Interviewer: An arginine sits among tyrosines on the strands of our target, flagellar protein FliL from Candidatus Paracaedibacteraceae. Its sequence is: MFFSFILQNVVAESEKKSETSTLSVETYWEVPALIIPVVKGDQVYAYVRILVQVMTKDTTSIYAYKVYYPLIQDRFFRDIYGALCDQWLPGKEPNQNTIEKRLQRVLDNLVGPDKLAVYIVNFYFYKPEKKN

The starting nanobody is: QVQLVESGGGLVQSGDSLRLSCTASGRISSFYAVGWYRQAPGKRRELVADILIGGSAEYADSVKGRFTISRDNTKDTVYLQMNSLKPEDTAVYYCNALLSVLSPDYWGKGTQVTVSS

How do they meet?

Designer: Every structure and binding outcome here is computed, not measured. Numbering each chain sequentially, that arginine is FliL's Arg49. The nanobody's CDR3 loop meets it, residues from all three CDRs touch FliL's Tyr124, and the framework reaches Tyr119, Val121 and Asn122 on the target.

Interviewer: What do p.Leu98Ile and p.Asp105Asn do together in the nanobody's CDR3?

Designer: Computed binding goes down sharply, and no reliable complex emerges. Leu98 originally rests against FliL's Arg49 and Tyr124, while Asp105 forms a salt bridge with that arginine. Isoleucine changes the shape and asparagine removes the charge; either could be responsible.

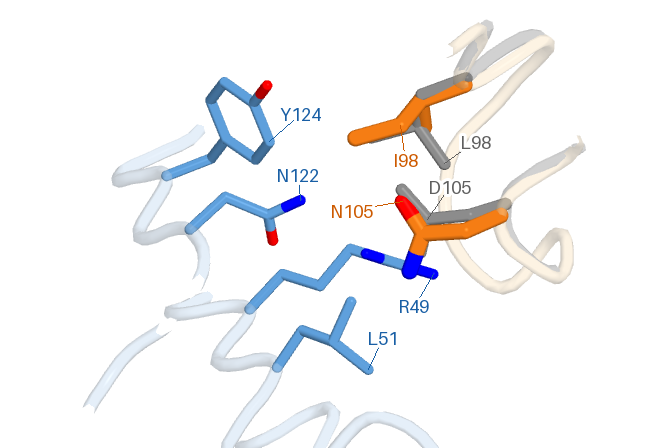
p.Leu98Ile and p.Asp105Asn overlaid on the earlier pose, with old side chains gray, new ones orange, and FliL's Arg49, Leu51, Asn122 and Tyr124 blue. In every panel, a dashed line is a polar contact in that particular model; the text goes by what most predictions agree on, which may be fewer bonds.

Interviewer: And p.Tyr32Gln in CDR1 with p.Val101Thr in CDR3?

Designer: This variant is predicted to bind worse. Gln32 gives up the tyrosine's contact with FliL's Tyr124. Thr101 still touches the target's Tyr126 but loses valine's contacts with Arg49, including a backbone hydrogen bond.

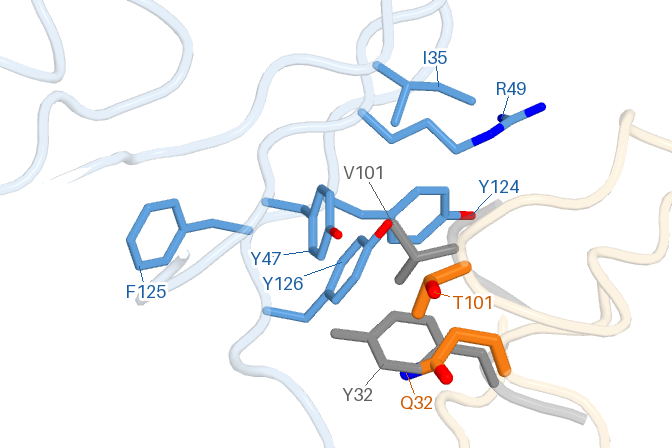
p.Tyr32Gln and p.Val101Thr near FliL's Arg49, Tyr124 and Tyr126.

Interviewer: What about p.Leu98Lys alone?

Designer: It is predicted to bind far more weakly, with no dependable placement. Lysine would bring a positive charge beside FliL's Arg49, where leucine offers a nonpolar surface, so repulsion is plausible.

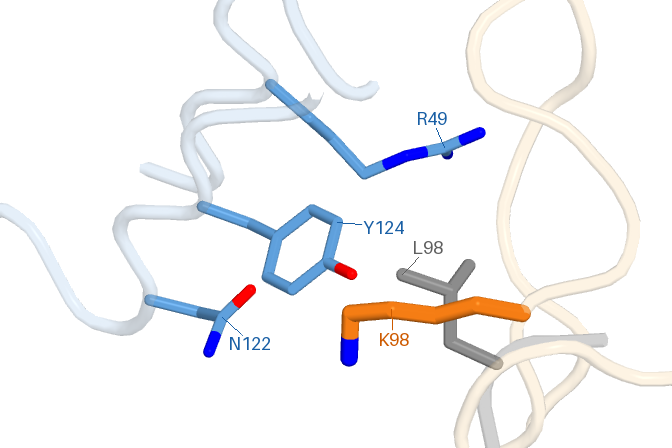
p.Leu98Lys with FliL's Arg49, Asn122 and Tyr124.

Interviewer: How does p.Ala33Leu in CDR1 fare with p.Ala57Thr in CDR2?

Designer: Computed binding goes down steeply, and the pose becomes uncertain. Ala33 lies against FliL's Tyr124, whereas Ala57 makes no lasting contact. I suspect leucine crowds the tyrosine, though the pair cannot establish that.

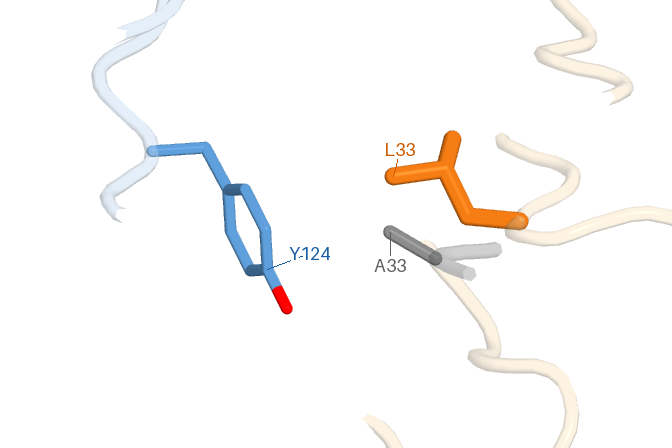
p.Ala33Leu beside FliL's Tyr124.

Interviewer: What happens with p.Tyr32Ile?

Designer: Predicted binding is about the same, so the starting design remains the current lead. Isoleucine touches FliL's Tyr126 instead of Tyr124, and the nanobody's Val101 picks up the target's Tyr47.

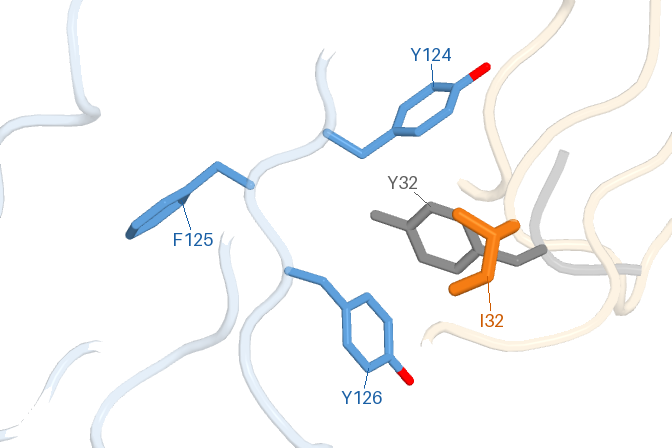
p.Tyr32Ile with FliL's Tyr124, Phe125 and Tyr126.

Interviewer: And p.Tyr32Ser?

Designer: Again, computed binding hardly moves. Serine makes no persistent contact, and the nanobody's Asp105 loses its salt bridge, but its framework Arg44 gains FliL's Tyr28 and Gln53. Those changes may offset each other.

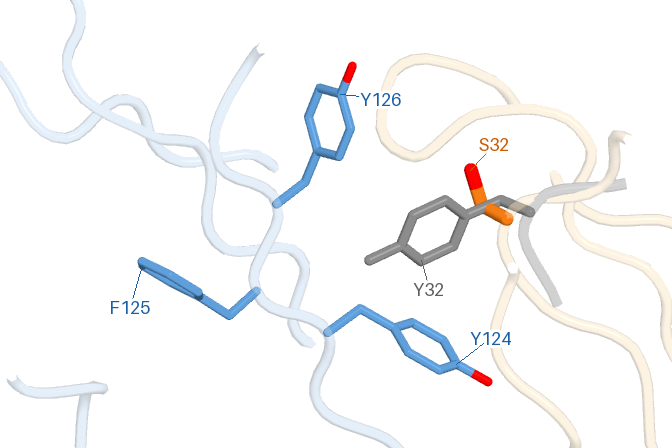
p.Tyr32Ser near FliL's Tyr124, Phe125 and Tyr126.

Interviewer: What about p.Tyr32Arg?

Designer: That one is predicted to bind more weakly. Arginine shifts from FliL's Tyr124 to Tyr126, as isoleucine does, and the framework gains hydrogen bonds to the target's Tyr28 and Glu30. The contacts don't explain the decline.

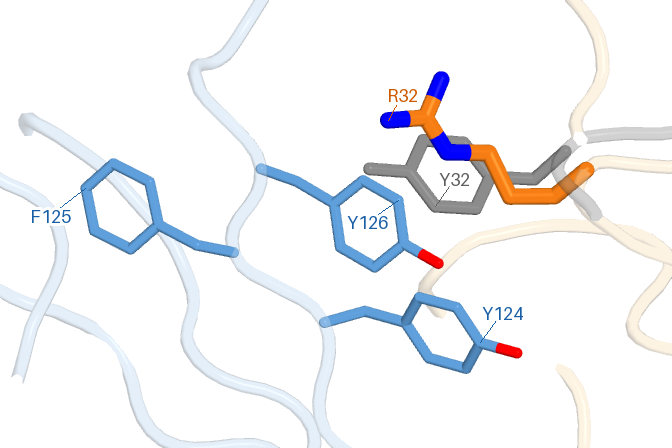
p.Tyr32Arg with FliL's Tyr124, Phe125 and Tyr126.

Interviewer: Next door, what does p.Ala33Arg do?

Designer: Computed binding goes down. Where alanine sits snugly against FliL's Tyr124, arginine only grazes it and Asn122. The nanobody's Asp50 and Leu52 both lose that tyrosine, although new framework contacts form. This position seems to have little spare room.

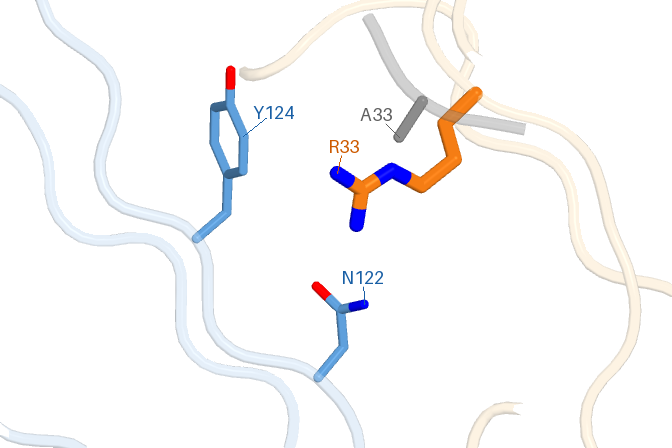
p.Ala33Arg beside FliL's Asn122 and Tyr124.

Interviewer: Back in CDR3, how about p.Pro104Ser with p.Asp105Arg?

Designer: The pair is predicted to bind much worse, without a trustworthy pose. Pro104 only brushes FliL's Arg49, but replacing it may loosen the loop. Reversing the charge at 105 could turn a salt bridge into repulsion.

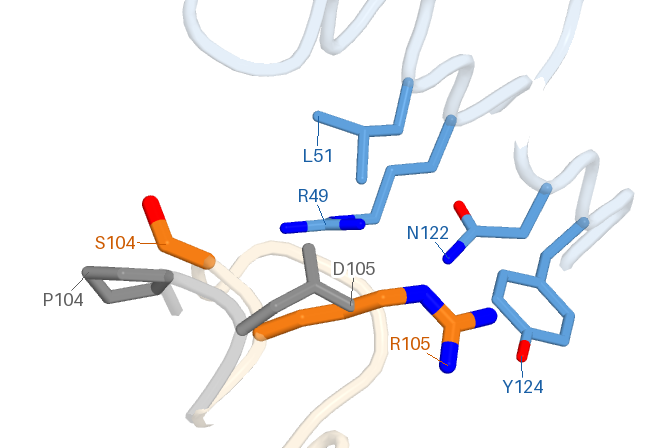
p.Pro104Ser and p.Asp105Arg overlaid on the earlier pose, with FliL's Arg49, Leu51, Asn122 and Tyr124.

Interviewer: And p.Leu98Glu?

Designer: Computed binding goes down drastically, leaving the complex ill-defined. Glutamate could in principle pair with FliL's Arg49, yet it fares like lysine. Burying either charge where leucine meets the target's Tyr124 is probably costly.

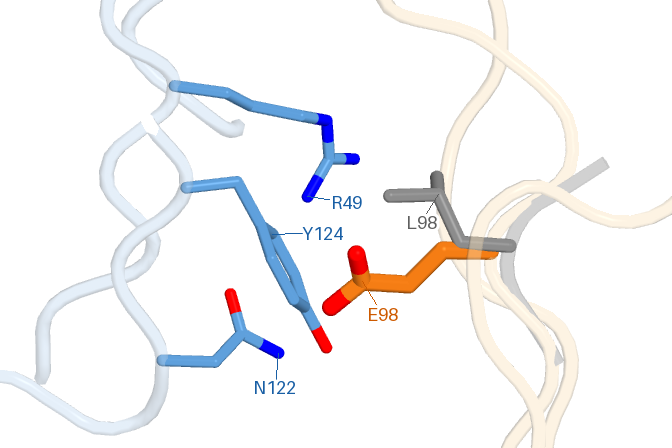
p.Leu98Glu overlaid on the earlier pose, with FliL's Arg49, Asn122 and Tyr124.

Interviewer: What does p.Leu98Phe give?

Designer: It is predicted to bind more tightly and becomes the current lead. Phenylalanine keeps leucine's partners, FliL's Arg49 and Tyr124, and its flat, uncharged ring may fit them better. The framework gains contacts with the target's Tyr28, Leu51 and Gln53, though the nanobody's Val101 and Ser103 lose their backbone hydrogen bonds to Arg49.

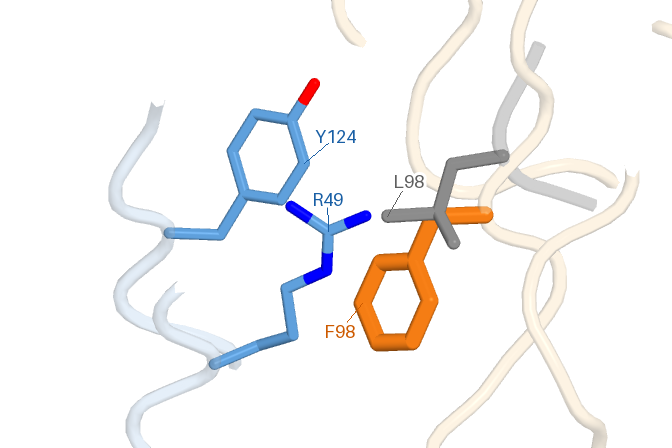
p.Leu98Phe with FliL's Arg49 and Tyr124.

Interviewer: On that background, what about p.Glu58Lys in CDR2 with p.Val101Ile?

Designer: Computed binding goes up, and both mutations join the current lead. Glu58 scarcely reaches FliL's Asn122, whereas lysine hydrogen-bonds to it and to the backbone of Phe123. Ile101 keeps valine's contacts with the target's Ile35, Tyr47 and Tyr126, offering more nonpolar surface. Their contributions can't be separated.

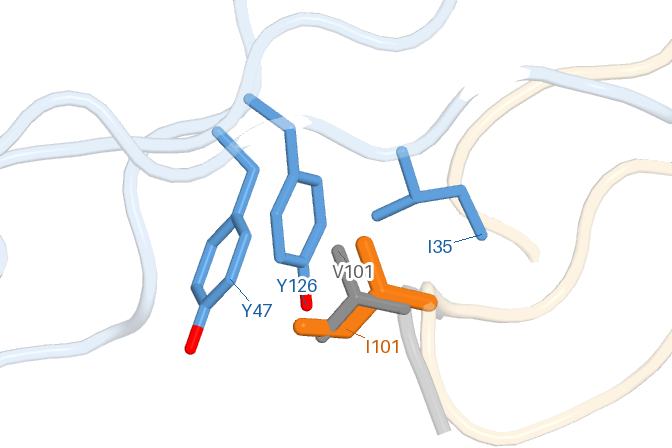
p.Val101Ile among FliL's Ile35, Tyr47 and Tyr126.

Interviewer: How do p.Lys58Arg and p.Phe98Arg compare?

Designer: Together they are predicted to bind far worse, and no clear pose survives. The pair replaces both the lysine bonded to FliL's Asn122 and Phe123 and the ring now nestled against its Arg49, Tyr124 and Tyr126.

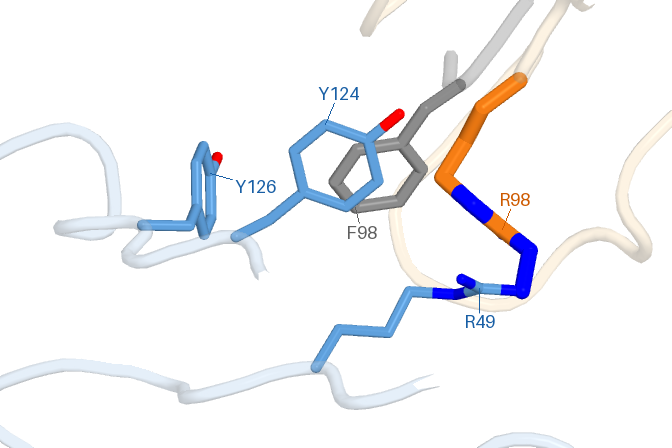
p.Phe98Arg near FliL's Arg49, Tyr124 and Tyr126.

Interviewer: And p.Phe98Arg by itself?

Designer: It too is predicted to bind much more weakly, with the placement unresolved. Swapping that ring for a charge beside FliL's Arg49 is therefore enough, and the effect of Arg58 remains unknown.

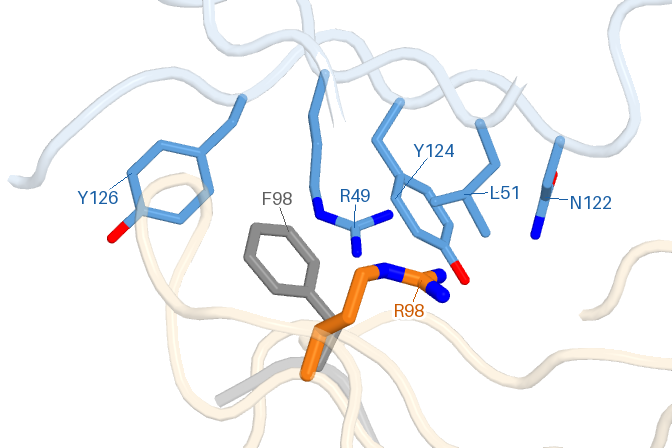
p.Phe98Arg overlaid on the earlier pose, with FliL's Arg49, Tyr124 and Tyr126.

Interviewer: What comes of p.Tyr32Phe with p.Ala57Thr?

Designer: This variant is predicted to bind better, so the current lead takes both. Phe32 keeps FliL's Tyr126 but loses Tyr124 and a hydrogen bond to the Phe125 backbone. Thr57, like alanine, has no regular partner. In CDR3, Ile101 trades the target's Ile35 for Arg49, including a backbone hydrogen bond, and Leu102 reaches FliL's Tyr47. That resettling may explain the gain, but neither mutation can take sole credit.

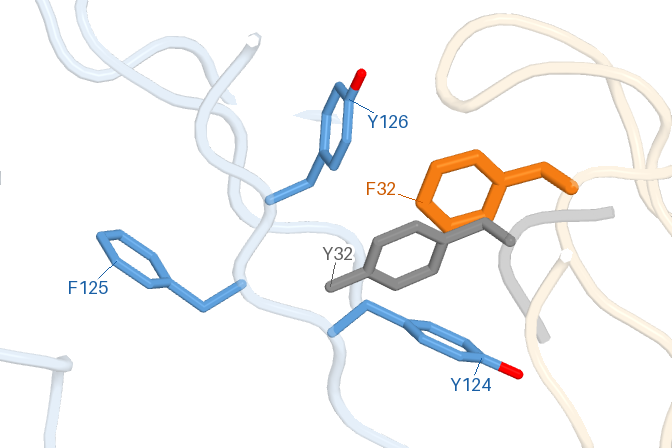
p.Tyr32Phe with FliL's Tyr124, Phe125 and Tyr126.

Interviewer: What about p.Lys58Phe with p.Ile101Thr?

Designer: Computed binding goes down a long way. Phenylalanine's side chain cannot make lysine's hydrogen bonds to FliL's Asn122 and Phe123, and finds no stable contact. Thr101 gains the target's Ile35 and a hydrogen bond to Tyr126 but loses Arg49, while the nanobody's Leu102 leaves FliL's Tyr47. Both mutations may contribute.

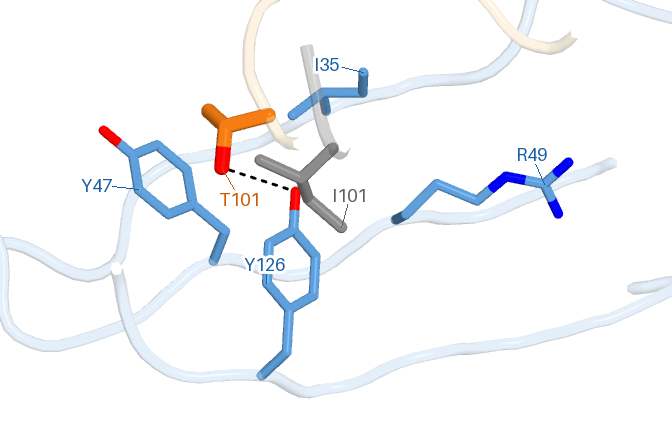
p.Ile101Thr with FliL's Ile35, Tyr47, Arg49 and Tyr126.

Interviewer: And p.Asp105Glu?

Designer: Predicted binding is essentially unchanged. The longer acid preserves the salt bridge to FliL's Arg49, and the current lead keeps aspartate.

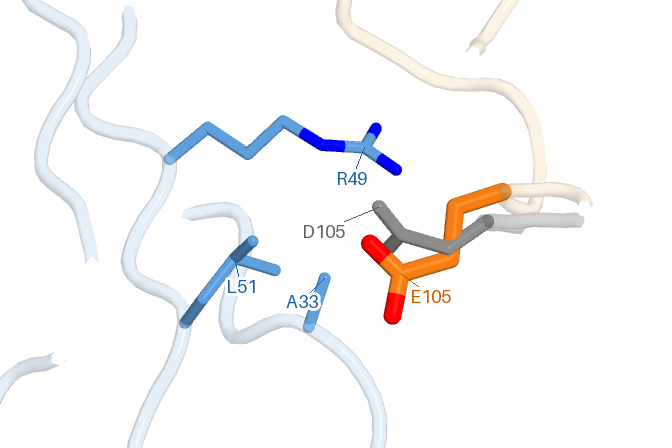
p.Asp105Glu with FliL's Ala33, Arg49 and Leu51.

Interviewer: Which design comes out best overall?

Designer: The one carrying p.Tyr32Phe, p.Ala57Thr, p.Glu58Lys, p.Leu98Phe and p.Val101Ile, which is predicted to bind far better than the start, with a confidently modelled interface. Its sequence is: QVQLVESGGGLVQSGDSLRLSCTASGRISSFFAVGWYRQAPGKRRELVADILIGGSTKYADSVKGRFTISRDNTKDTVYLQMNSLKPEDTAVYYCNAFLSILSPDYWGKGTQVTVSS

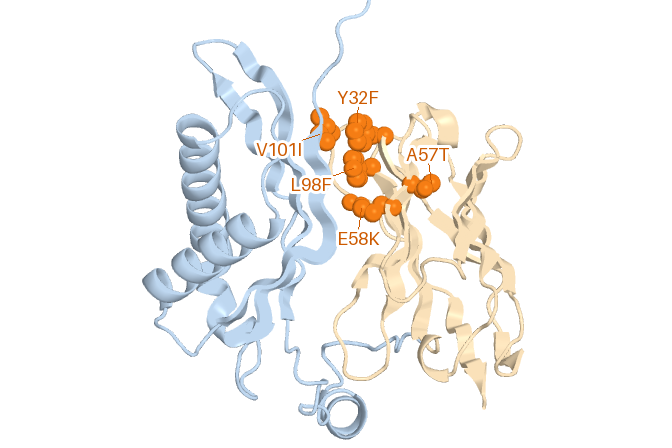
The final complex, with FliL pale blue, the nanobody pale orange, and side chains that differ from the start as orange spheres.

Interviewer: So what does this target want from a binder?

Designer: The predictions favor phenylalanine at nanobody position 98, against FliL's Arg49 and Tyr124, and a small residue at 33, with Asp50 and Leu52 also meeting that tyrosine. At 105, either acid pairs with the arginine. The nanobody's framework residues Tyr37, Gln39, Arg44, Arg45 and Trp107 extend the interface across the target's Tyr28, Glu30, Leu51 and Gln53.

With evidence only from paired mutations, they also favor Lys58 hydrogen-bonding to FliL's Asn122 and Phe123, nonpolar Ile101 among its Tyr47, Arg49 and Tyr126, and Phe32 against Tyr126, although position 32 is fairly tolerant.

They argue against any charge at 98, bulk at 33 and arginine at 32. Less certainly, they discourage threonine at 101, phenylalanine at 58, and a neutral or positive residue at 105.